# Fitting an antibody Fv to an actinomycete carrier protein

The binder covers a largely helical surface on a carrier domain-containing protein from Actinomycetes, taking in both ends of the chain and a mix of charged, polar and hydrophobic side chains.

Target sequence: MSSVQNRFFGLLANKIGIETAALVPDATLESLDLDSLLLIELSVAVEKEFGVVVDETELSVERTLGDVLATLDEKLAVQA

Starting Fv: VH: QVQLVQSGAEVKKPGASVKVSCKASGYTFTVDETHWVRQAPGQRLEWMGDIFYVTGSTGYNQKFKGRVTITRDTSASTAYMELSSLRSEDTAVYYCARDNRFSIDSWGQGTLVTVSS VL: DIVMTQSPLSLPVTPGEPASISCRSRQSLNTWFFSENLAWYLQKPGQSPQLLIYKASNRFSGVPDRFSGSGSGTDFTLKISRVEAEDVGVYYCFQGSFLQNTFGGGTKLEIK

A model of the two together, with the target as the first chain:
């Protein structure tokens, strides 16, 4: 079980409102209808939850949730 | 060789609170989480909540929301679980456990909390 | 909520014979998610739980290869190819979820 993955998907479900069935690694941010405001909200939520910055420029709509998780994991590994 | 050492057994009356500590050693500060799990006598394991060590962000089982508070002291490498408004059915062994990003891979020795009038 | 049902509740086994323990979810969830977050634990008498299997099929470091996990979707199985006396205890499946972390009800393995 990845605690980072669970917490990240929790932000998407609880803070952003994404249906849990749509939370799969291959889903693009575009397919989840994340507009620029929601991407900013996601970036803020990620920083609050994990203490690292994944800003909206790193959240381009063609990226998948798997790509974003990989970026998050990399940033957390550097802080560790 | 991760080690989690918990505080000693407690005897409490109904309506009181208990705070159990869990001191970690044998690893450096990472993206780890600490989980709290209890087990009433003869019963199954029951997940209570967790804390992300770096930020102190918590998650709780809704069954315990409002009564459980999980915290940590990063300088002491210690997590805490406080359960308030104790009832006799809260008599259990309380475990802390480390999540290494893939699984819960290390468990404390358990702390028996007995609630009796 | 995720409810994990284990069967059987009690499993008496002759030493040297195989054992099989089932863990099932009633709820329909993303099948990838279940497989990524399914673990098996053994609690030996008087001890804390110990990890056996994570991500449904990965043996944890130091776990003998007679233990194997399989399954996907909502149905998962722990197998012990040849039961030894040291395998006695209660086996729990665990489903990690960003909604709720949930243990199964347990399966008590004992030597008959």
């Amino acid at each position: 079980m990845s605690s980072v993955q669970n917490r990240f998907f929790g932000l998407l479900a609880n803070k952003i409102g994404i249906e849990t069935a749509a939370l799969v690694p291959d889903a693009t941010l575009e397919s989840l209808d994340l507009d620029s405001l929601l991407l900013i909200e996601l970036s803020v939520a990620v920083e609050k939850e994990f203490g690292v910055v994944v800003d909206e420029t790193e959240l381009s709509v063609e990226r998948t949730l798997g790509d974003v998780l990989a970026t998050l994991d990399e940033k957390l590994a550097v802080q560790a | 060789q991760v080690q989690l050492v918990q505080s000693g057994a407690e005897v409490k009356k109904p309506g009181a609170s208990v705070k159990v500590s869990c001191k970690a050693s044998g690893y450096t500060f990472t993206v780890d989480e600490t989980h709290w799990v209890r087990q009433a006598p003869g019963q199954r394991l029951e997940w209570m909540g967790d804390i992300f060590y770096v930020t102190g962000s918590t998650g709780y089982n809704q069954k315990f929301k409002g009564r459980v508070t999980i915290t940590r002291d990063t300088s002491a490498s210690t997590a805490y679980m406080e359960l308030s408004s104790l009832r006799s059915e809260d008599t259990a062994v309380y475990y802390c456990a480390r999540d290494n990003r893939f699984s819960i891979d290390s468990w404390g020795q358990g702390t028996l909390v007995t609630v009796s009038s | 909520d995720i409810v994990m049902t284990q069967s059987p509740l009690s499993l008496p086994v002759t030493p040297g014979e195989p054992a099989s323990i089932s863990c099932r979810s009633r709820q329909s969830l993303n099948t990838w998610f279940f497989s990524e977050n399914l673990a098996w634990y053994l609690q030996k008498p008087g001890q804390s739980p110990q990890l056996l299997i994570y991500k449904a099929s990965n043996r944890f470091s130091g776990v003998p290869d007679r233990f194997s996990g399989s399954g996907s979707g909502t149905d998962f199985t722990l197998k012990i190819s040849r039961v030894e006396a040291e395998d006695v205890g209660v086996y729990y499946c665990f489903q990690g979820s960003f909604l709720q972390n949930t243990f199964g009800g347990g399966t008590k393995l004992e030597i008959k």

All structures and outcomes here are computed predictions, with no measurements behind them. Binder residues are marked VH or VL, and numbering is sequential along each chain. Each round is compared with the working design, the best so far.

## The rim and the central arginine

Problem: Round 1 mutates VH valine 54 to asparagine, VL leucine 29 to tyrosine and VL serine 97 to aspartate. The valine grazes target Phe50, the leucine has no steady contact, and the serine brushes target Asn6. Is the variant a weaker or stronger partner?

Solution: Stronger, by prediction, and it becomes the working design. VH Asn54 hydrogen-bonds to the target's Gln79 and Phe50 backbone, while VL Tyr29 rests against target Thr20. Either may help secure the rim.

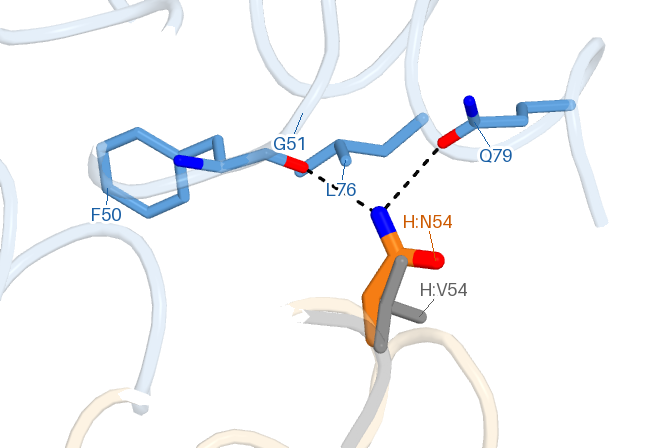
VH valine 54 (gray) to asparagine (orange), with target Phe50 and Gln79 in blue. Dashes in these pictures mark polar contacts in a single prediction; a bond that most other predictions lack is treated as absent in the text.

Problem: Round 2 mutates VH aspartate 50 to asparagine and VH phenylalanine 52 to leucine. The aspartate forms a salt bridge with target Arg7, and the ring lies against target Arg7 and Phe50. Does this improve, impair or maintain binding?

Solution: It greatly impairs predicted binding. VH Leu52 keeps both partners, but VH Asn50 offers target Arg7 only a hydrogen bond. The lost charge is the likeliest cause, though it is not tested alone.

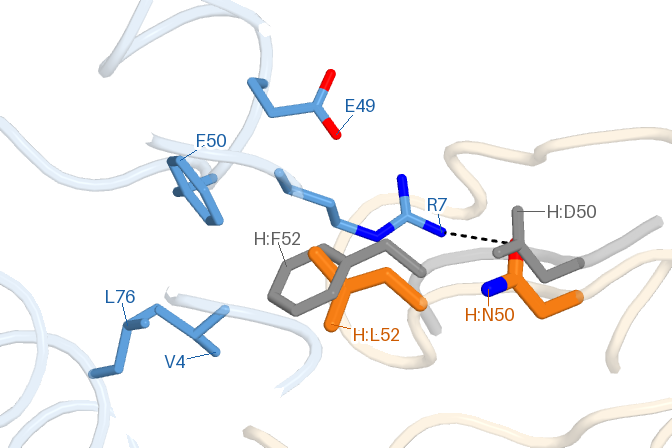
VH aspartate 50 to asparagine and phenylalanine 52 to leucine, near target Arg7 and Phe50.

## Along the target's first helix

Problem: Round 3 mutates VH glutamate 33 to phenylalanine and VL phenylalanine 98 to isoleucine. The glutamate touches target Ser3 and bridges to target Arg7; the ring covers target Phe9, Gly10, Ala13, Thr20 and Leu23. Would this disrupt binding?

Solution: No, it enhances modelled binding, and both mutations carry forward. VH Phe33 lies across target Ser3, Val4 and Arg7, and VH His35 gains a hydrogen bond to target Ser3. VL Ile98 retains only target Phe9 and Gly10. With VH Asp50 already pairing the arginine, a ring may serve better than a second acid.

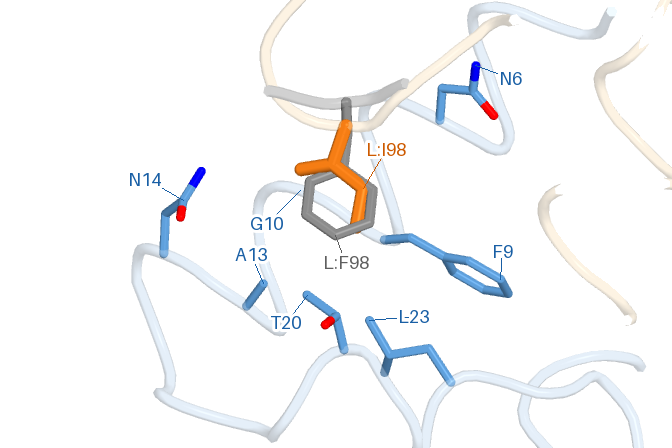
VL phenylalanine 98 to isoleucine, near target Phe9 and Gly10.

Problem: Round 4 mutates VH phenylalanine 33 to tryptophan and VH serine 103 to alanine. The ring covers target Ser3, Val4 and Arg7, and the serine shares a backbone hydrogen bond with target Met1. Would you keep the variant or drop it?

Solution: Drop it; predicted binding suffers. VH Trp33 also reaches target Phe50, but hydrogen bonds to target Met1, Ser3 and Arg7 are lost. The larger ring may displace its neighbours.

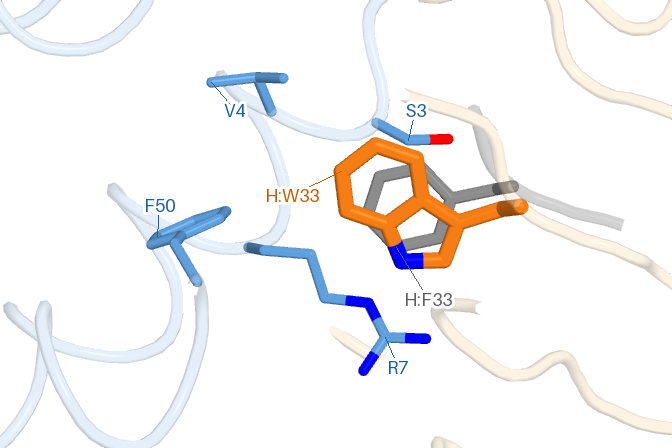
VH phenylalanine 33 to tryptophan, near target Ser3, Val4, Arg7 and Phe50.

Problem: Round 5 mutates VH phenylalanine 33 to glutamate, VH serine 57 to threonine and VH arginine 101 to aspartate. The ring covers the start of the helix, the serine hydrogen-bonds to target Arg7 and Glu49, and the arginine's backbone bonds to target Ser2. Which word fits, stronger or weaker?

Solution: Weaker, as computed. VH Glu33 regains its salt bridge but loses target Val4, VH Thr57 preserves the serine's bonds, and VH Asp101 only skims the target's N-terminus. Two hydrogen bonds to target Ser3 also vanish, suggesting a looser hold on this end of the helix.

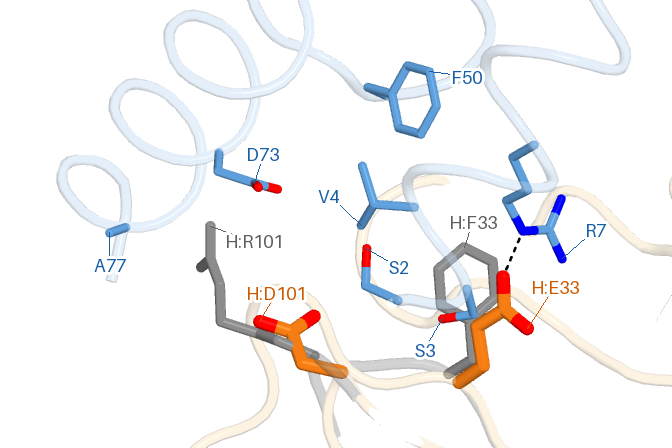
VH phenylalanine 33 to glutamate and arginine 101 to aspartate, near target Ser2, Arg7 and Asp73.

Problem: Round 6 mutates VH threonine 58 to arginine, VL phenylalanine 33 to tryptophan and VL leucine 99 to methionine. On the target, the threonine grazes Arg7, the ring meets Asn6 and Phe9, and the leucine brushes Asn14. Is this a weaker or stronger partner?

Solution: Weaker, the prediction suggests. VL Trp33 keeps the same partners, VL Met99 finds none, and VL Trp32 loses target Val24. The contacts give no clear explanation, though VH Arg58 may repel nearby target Arg7.

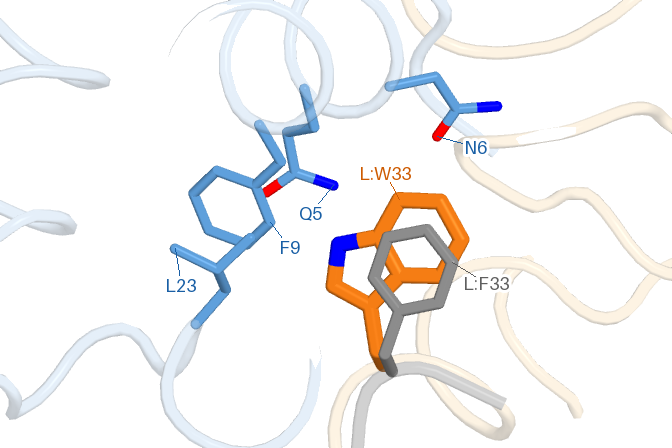
VL phenylalanine 33 to tryptophan, near target Asn6 and Phe9.

Problem: Round 7 mutates VH phenylalanine 33 to tyrosine, VH aspartate 50 to proline and VH arginine 101 to glutamine. The ring and the acid both engage target Arg7, while the arginine's backbone holds target Ser2. Is binding improved, impaired or maintained?

Solution: It is predicted to be severely impaired. No reliable bound arrangement emerges, so the new contacts are unknown. Proline cannot form the salt bridge and may also distort the backbone.

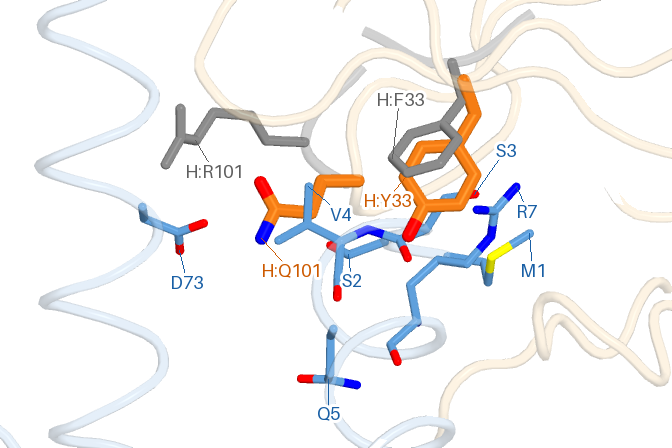
VH phenylalanine 33 to tyrosine and arginine 101 to glutamine, overlaid on the earlier pose near target Ser2, Arg7 and Asp73.

Problem: Round 8 mutates VH phenylalanine 33 to glutamate and VL tyrosine 29 to leucine. The first ring covers target Ser3, Val4 and Arg7, and the second meets target Thr20. Would binding be disrupted?

Solution: Yes, modelled binding weakens. VH Glu33 bridges to target Arg7 again, but contact with target Val4 goes, as do hydrogen bonds to target Met1, Ser2 and Ser3. VL Leu29 has no lasting partner. The extra salt bridge apparently cannot repay these losses.

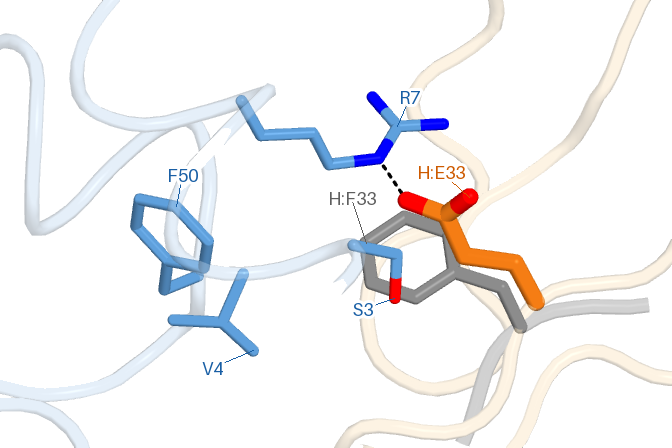
VH phenylalanine 33 to glutamate, near target Ser3, Val4 and Arg7.

## The chain ends and the VL flank

Problem: Round 9 mutates VH valine 31 to phenylalanine and VH aspartate 50 to glutamine. The valine sits against target Leu76 and Ala80, and the aspartate pairs with target Arg7. Keep it or drop it?

Solution: Drop it; predicted binding suffers badly. The Fv cannot be placed with confidence. Removing the acid is again the main suspect, although the new ring could also crowd the target's last helix.

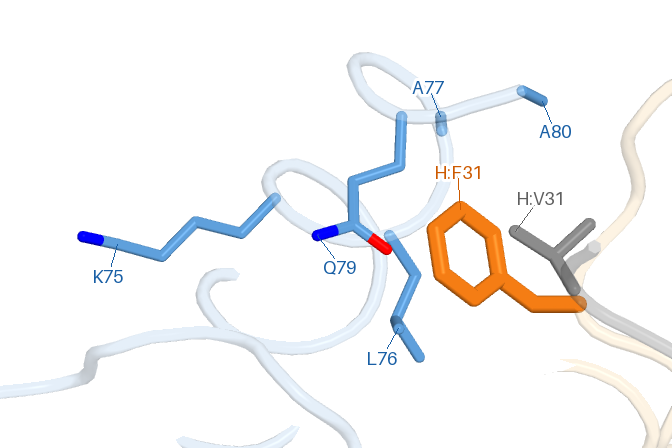
VH valine 31 to phenylalanine, overlaid on the earlier pose near target Leu76 and Ala80.

Problem: Round 10 mutates VH phenylalanine 102 to tyrosine, VH serine 103 to aspartate and VL isoleucine 98 to phenylalanine. Both VH residues bond backbone to backbone with target Met1, and the isoleucine touches target Phe9 and Gly10. Stronger or weaker?

Solution: Neither; computed binding is about equal, and the working design stands. VH Tyr102 keeps its bond, VH Asp103 loses it, and VL Phe98 adds target Asn6, Thr20 and Leu23. Gains and losses may cancel.

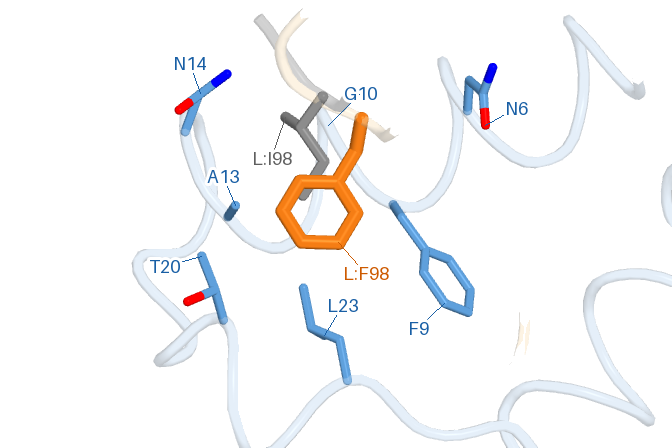
VL isoleucine 98 to phenylalanine, near target Phe9, Thr20 and Leu23.

Problem: Round 11 mutates VL tyrosine 29 to phenylalanine and VL leucine 99 to valine. The tyrosine rests on target Thr20, and the leucine grazes target Asn14. Is the variant a weaker or stronger partner?

Solution: Apparently neither, by prediction, so it is not adopted. VL Phe29 brushes target Thr20 and Ala21, and VL Val99 makes no steady contact. The tyrosine's hydroxyl seems dispensable.

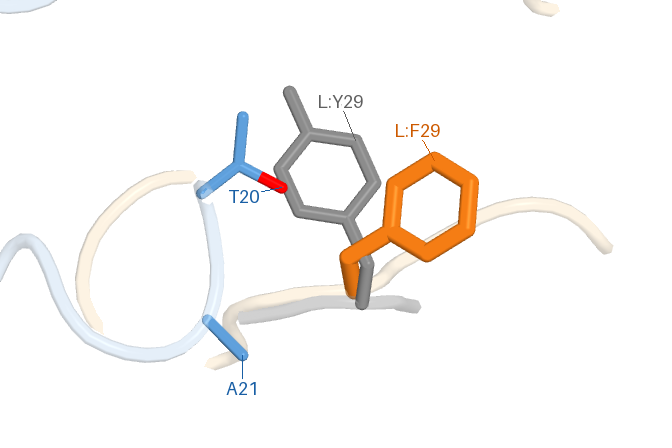
VL tyrosine 29 to phenylalanine, near target Thr20 and Ala21.

Problem: Round 12 mutates VH threonine 30 to serine and VL leucine 99 to phenylalanine. The threonine lightly touches target Gln79 and Ala80, as the leucine does target Asn14. Does this improve, impair or maintain binding?

Solution: It is expected to maintain binding, leaving the working design unchanged. VH Ser30 stays peripheral, and VL Phe99 reaches target Thr20 without evident benefit. Both sites seem tolerant.

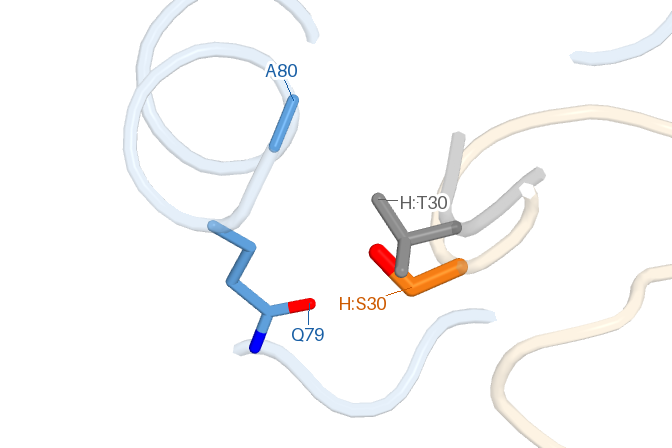
VH threonine 30 to serine, near target Gln79 and Ala80.

Problem: Round 13 mutates VH arginine 101 to aspartate and VL tyrosine 29 to leucine. The arginine's backbone bonds to target Ser2, and the tyrosine meets target Thr20. Would this disrupt binding?

Solution: Yes, predicted binding falls. Both new residues make only glancing contact. The lost bond and ring packing may each matter, and VH Asp101 may sit poorly near the acidic target Asp73.

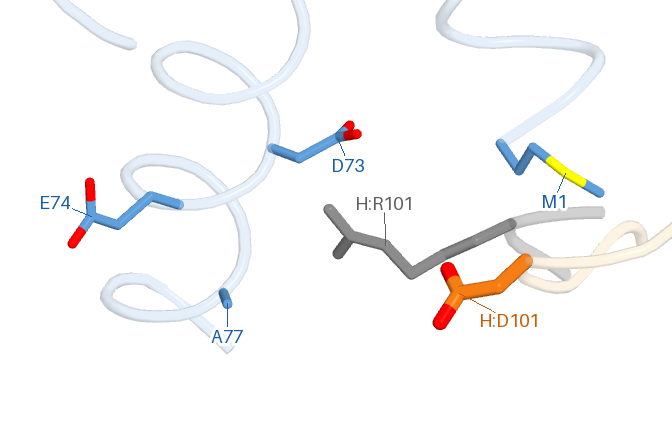
VH arginine 101 to aspartate, near target Met1, Asp73 and Glu74.

Problem: Round 14 mutates VH phenylalanine 102 to leucine and VL leucine 99 to glutamate. The phenylalanine shares a backbone bond with target Met1, and the VL leucine skims target Asn14. Would you keep it or drop it?

Solution: Keep it; modelled binding improves, making this the working design. VL Glu99 hydrogen-bonds to target Asn14, while VH Leu102 only brushes target Met1 and Ser2. Glutamate plausibly suits that amide better than the hydrophobic residues tried, though either mutation could contribute.

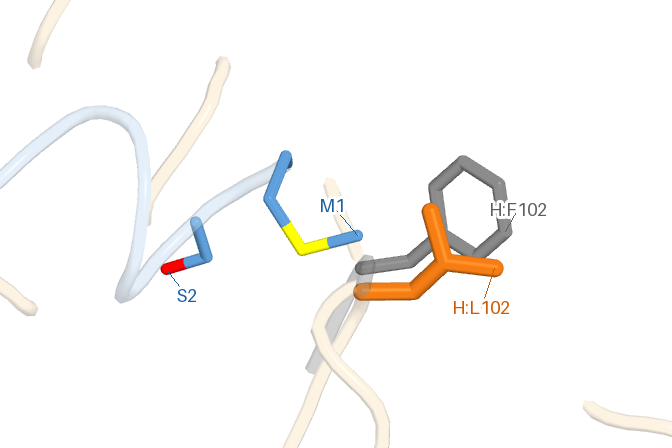
VH phenylalanine 102 to leucine, near target Met1 and Ser2.

## Around the central arginine

Problem: Round 15 mutates VH aspartate 50 to alanine and VL isoleucine 98 to arginine. The aspartate pairs with target Arg7, and the isoleucine covers target Phe9 and Gly10. Stronger or weaker?

Solution: Far weaker, by prediction, with no trustworthy pose to inspect. Alanine cannot make the salt bridge, and arginine probably fits the nonpolar patch poorly.

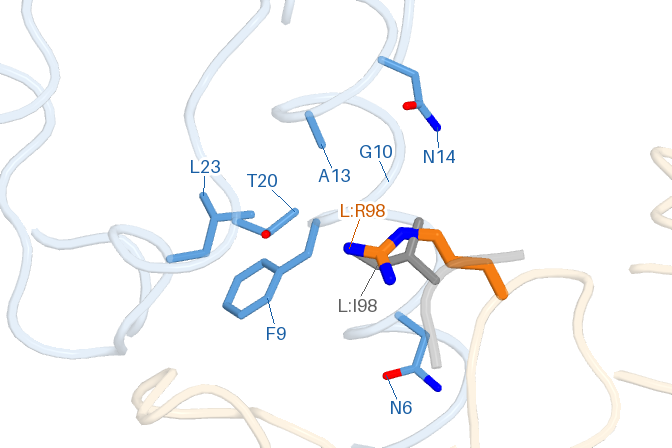
VL isoleucine 98 to arginine, overlaid on the earlier pose near target Phe9 and Gly10.

Problem: Round 16 mutates VH serine 57 to threonine and VH asparagine 100 to glycine. The serine hydrogen-bonds to target Arg7 and Glu49, and the asparagine grazes target Met1. Is this a weaker or stronger partner?

Solution: Neither, as computed, so the working design stays. VH Thr57 keeps those bonds and engages target Glu49 further, VH Gly100 has no stable contact, and VH Arg101 loses a salt bridge to target Asp73. These shifts may offset each other.

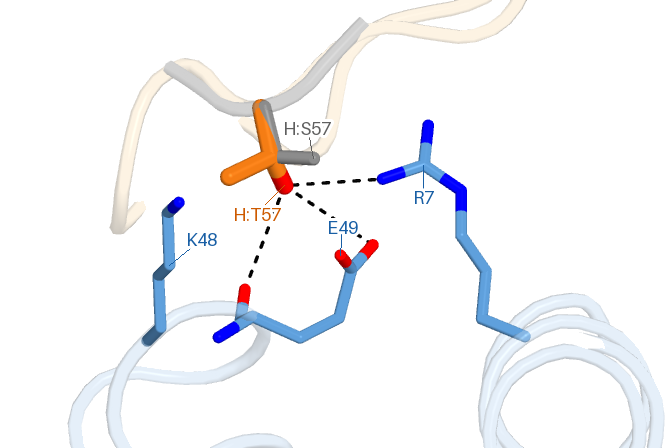
VH serine 57 to threonine, near target Arg7 and Glu49.

## The whole interface

The best design comes from round 14 and is predicted to bind far better than the start. It carries VH Phe33, Asn54 and Leu102, with VL Tyr29, Asp97, Ile98 and Glu99.

Final Fv: VH: QVQLVQSGAEVKKPGASVKVSCKASGYTFTVDFTHWVRQAPGQRLEWMGDIFYNTGSTGYNQKFKGRVTITRDTSASTAYMELSSLRSEDTAVYYCARDNRLSIDSWGQGTLVTVSS VL: DIVMTQSPLSLPVTPGEPASISCRSRQSYNTWFFSENLAWYLQKPGQSPQLLIYKASNRFSGVPDRFSGSGSGTDFTLKISRVEAEDVGVYYCFQGDIEQNTFGGGTKLEIK

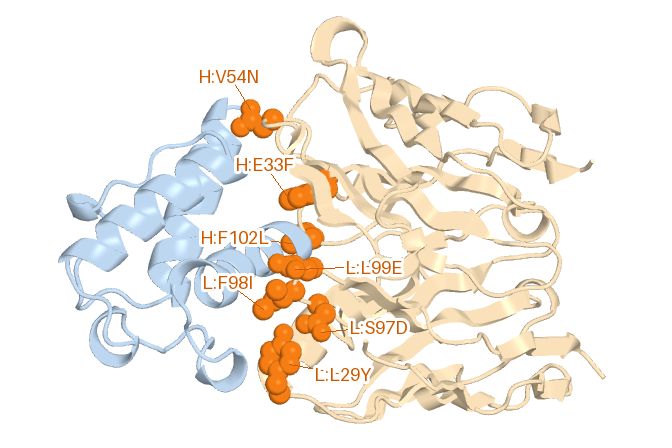
The final complex, with the target pale blue, the binder pale orange and the side chains that differ from the start as orange spheres.

At the centre, the predictions favor surrounding target Arg7 with an acid at VH 50, a phenyl ring at VH 33 and a small hydroxyl side chain at VH 57. They also favor VH Arg101, which links target Ser2, Val4 and Asp73. Target Phe9 is covered by hydrophobic VL Trp32, Phe33 and Ile98, with phenylalanine apparently acceptable at VL 98. At the rim, the favored designs have an aromatic ring at VL 29 and hydrogen-bonding side chains at VH 54 and VL 99.

Above all, the predictions argue against replacing VH Asp50, since every variant lacking it fares far worse. They also discourage glutamate or tryptophan at VH 33, aspartate at VH 101, leucine at VL 29 and arginine at VL 98. Each of these preferences is inferred from mutations made in combination.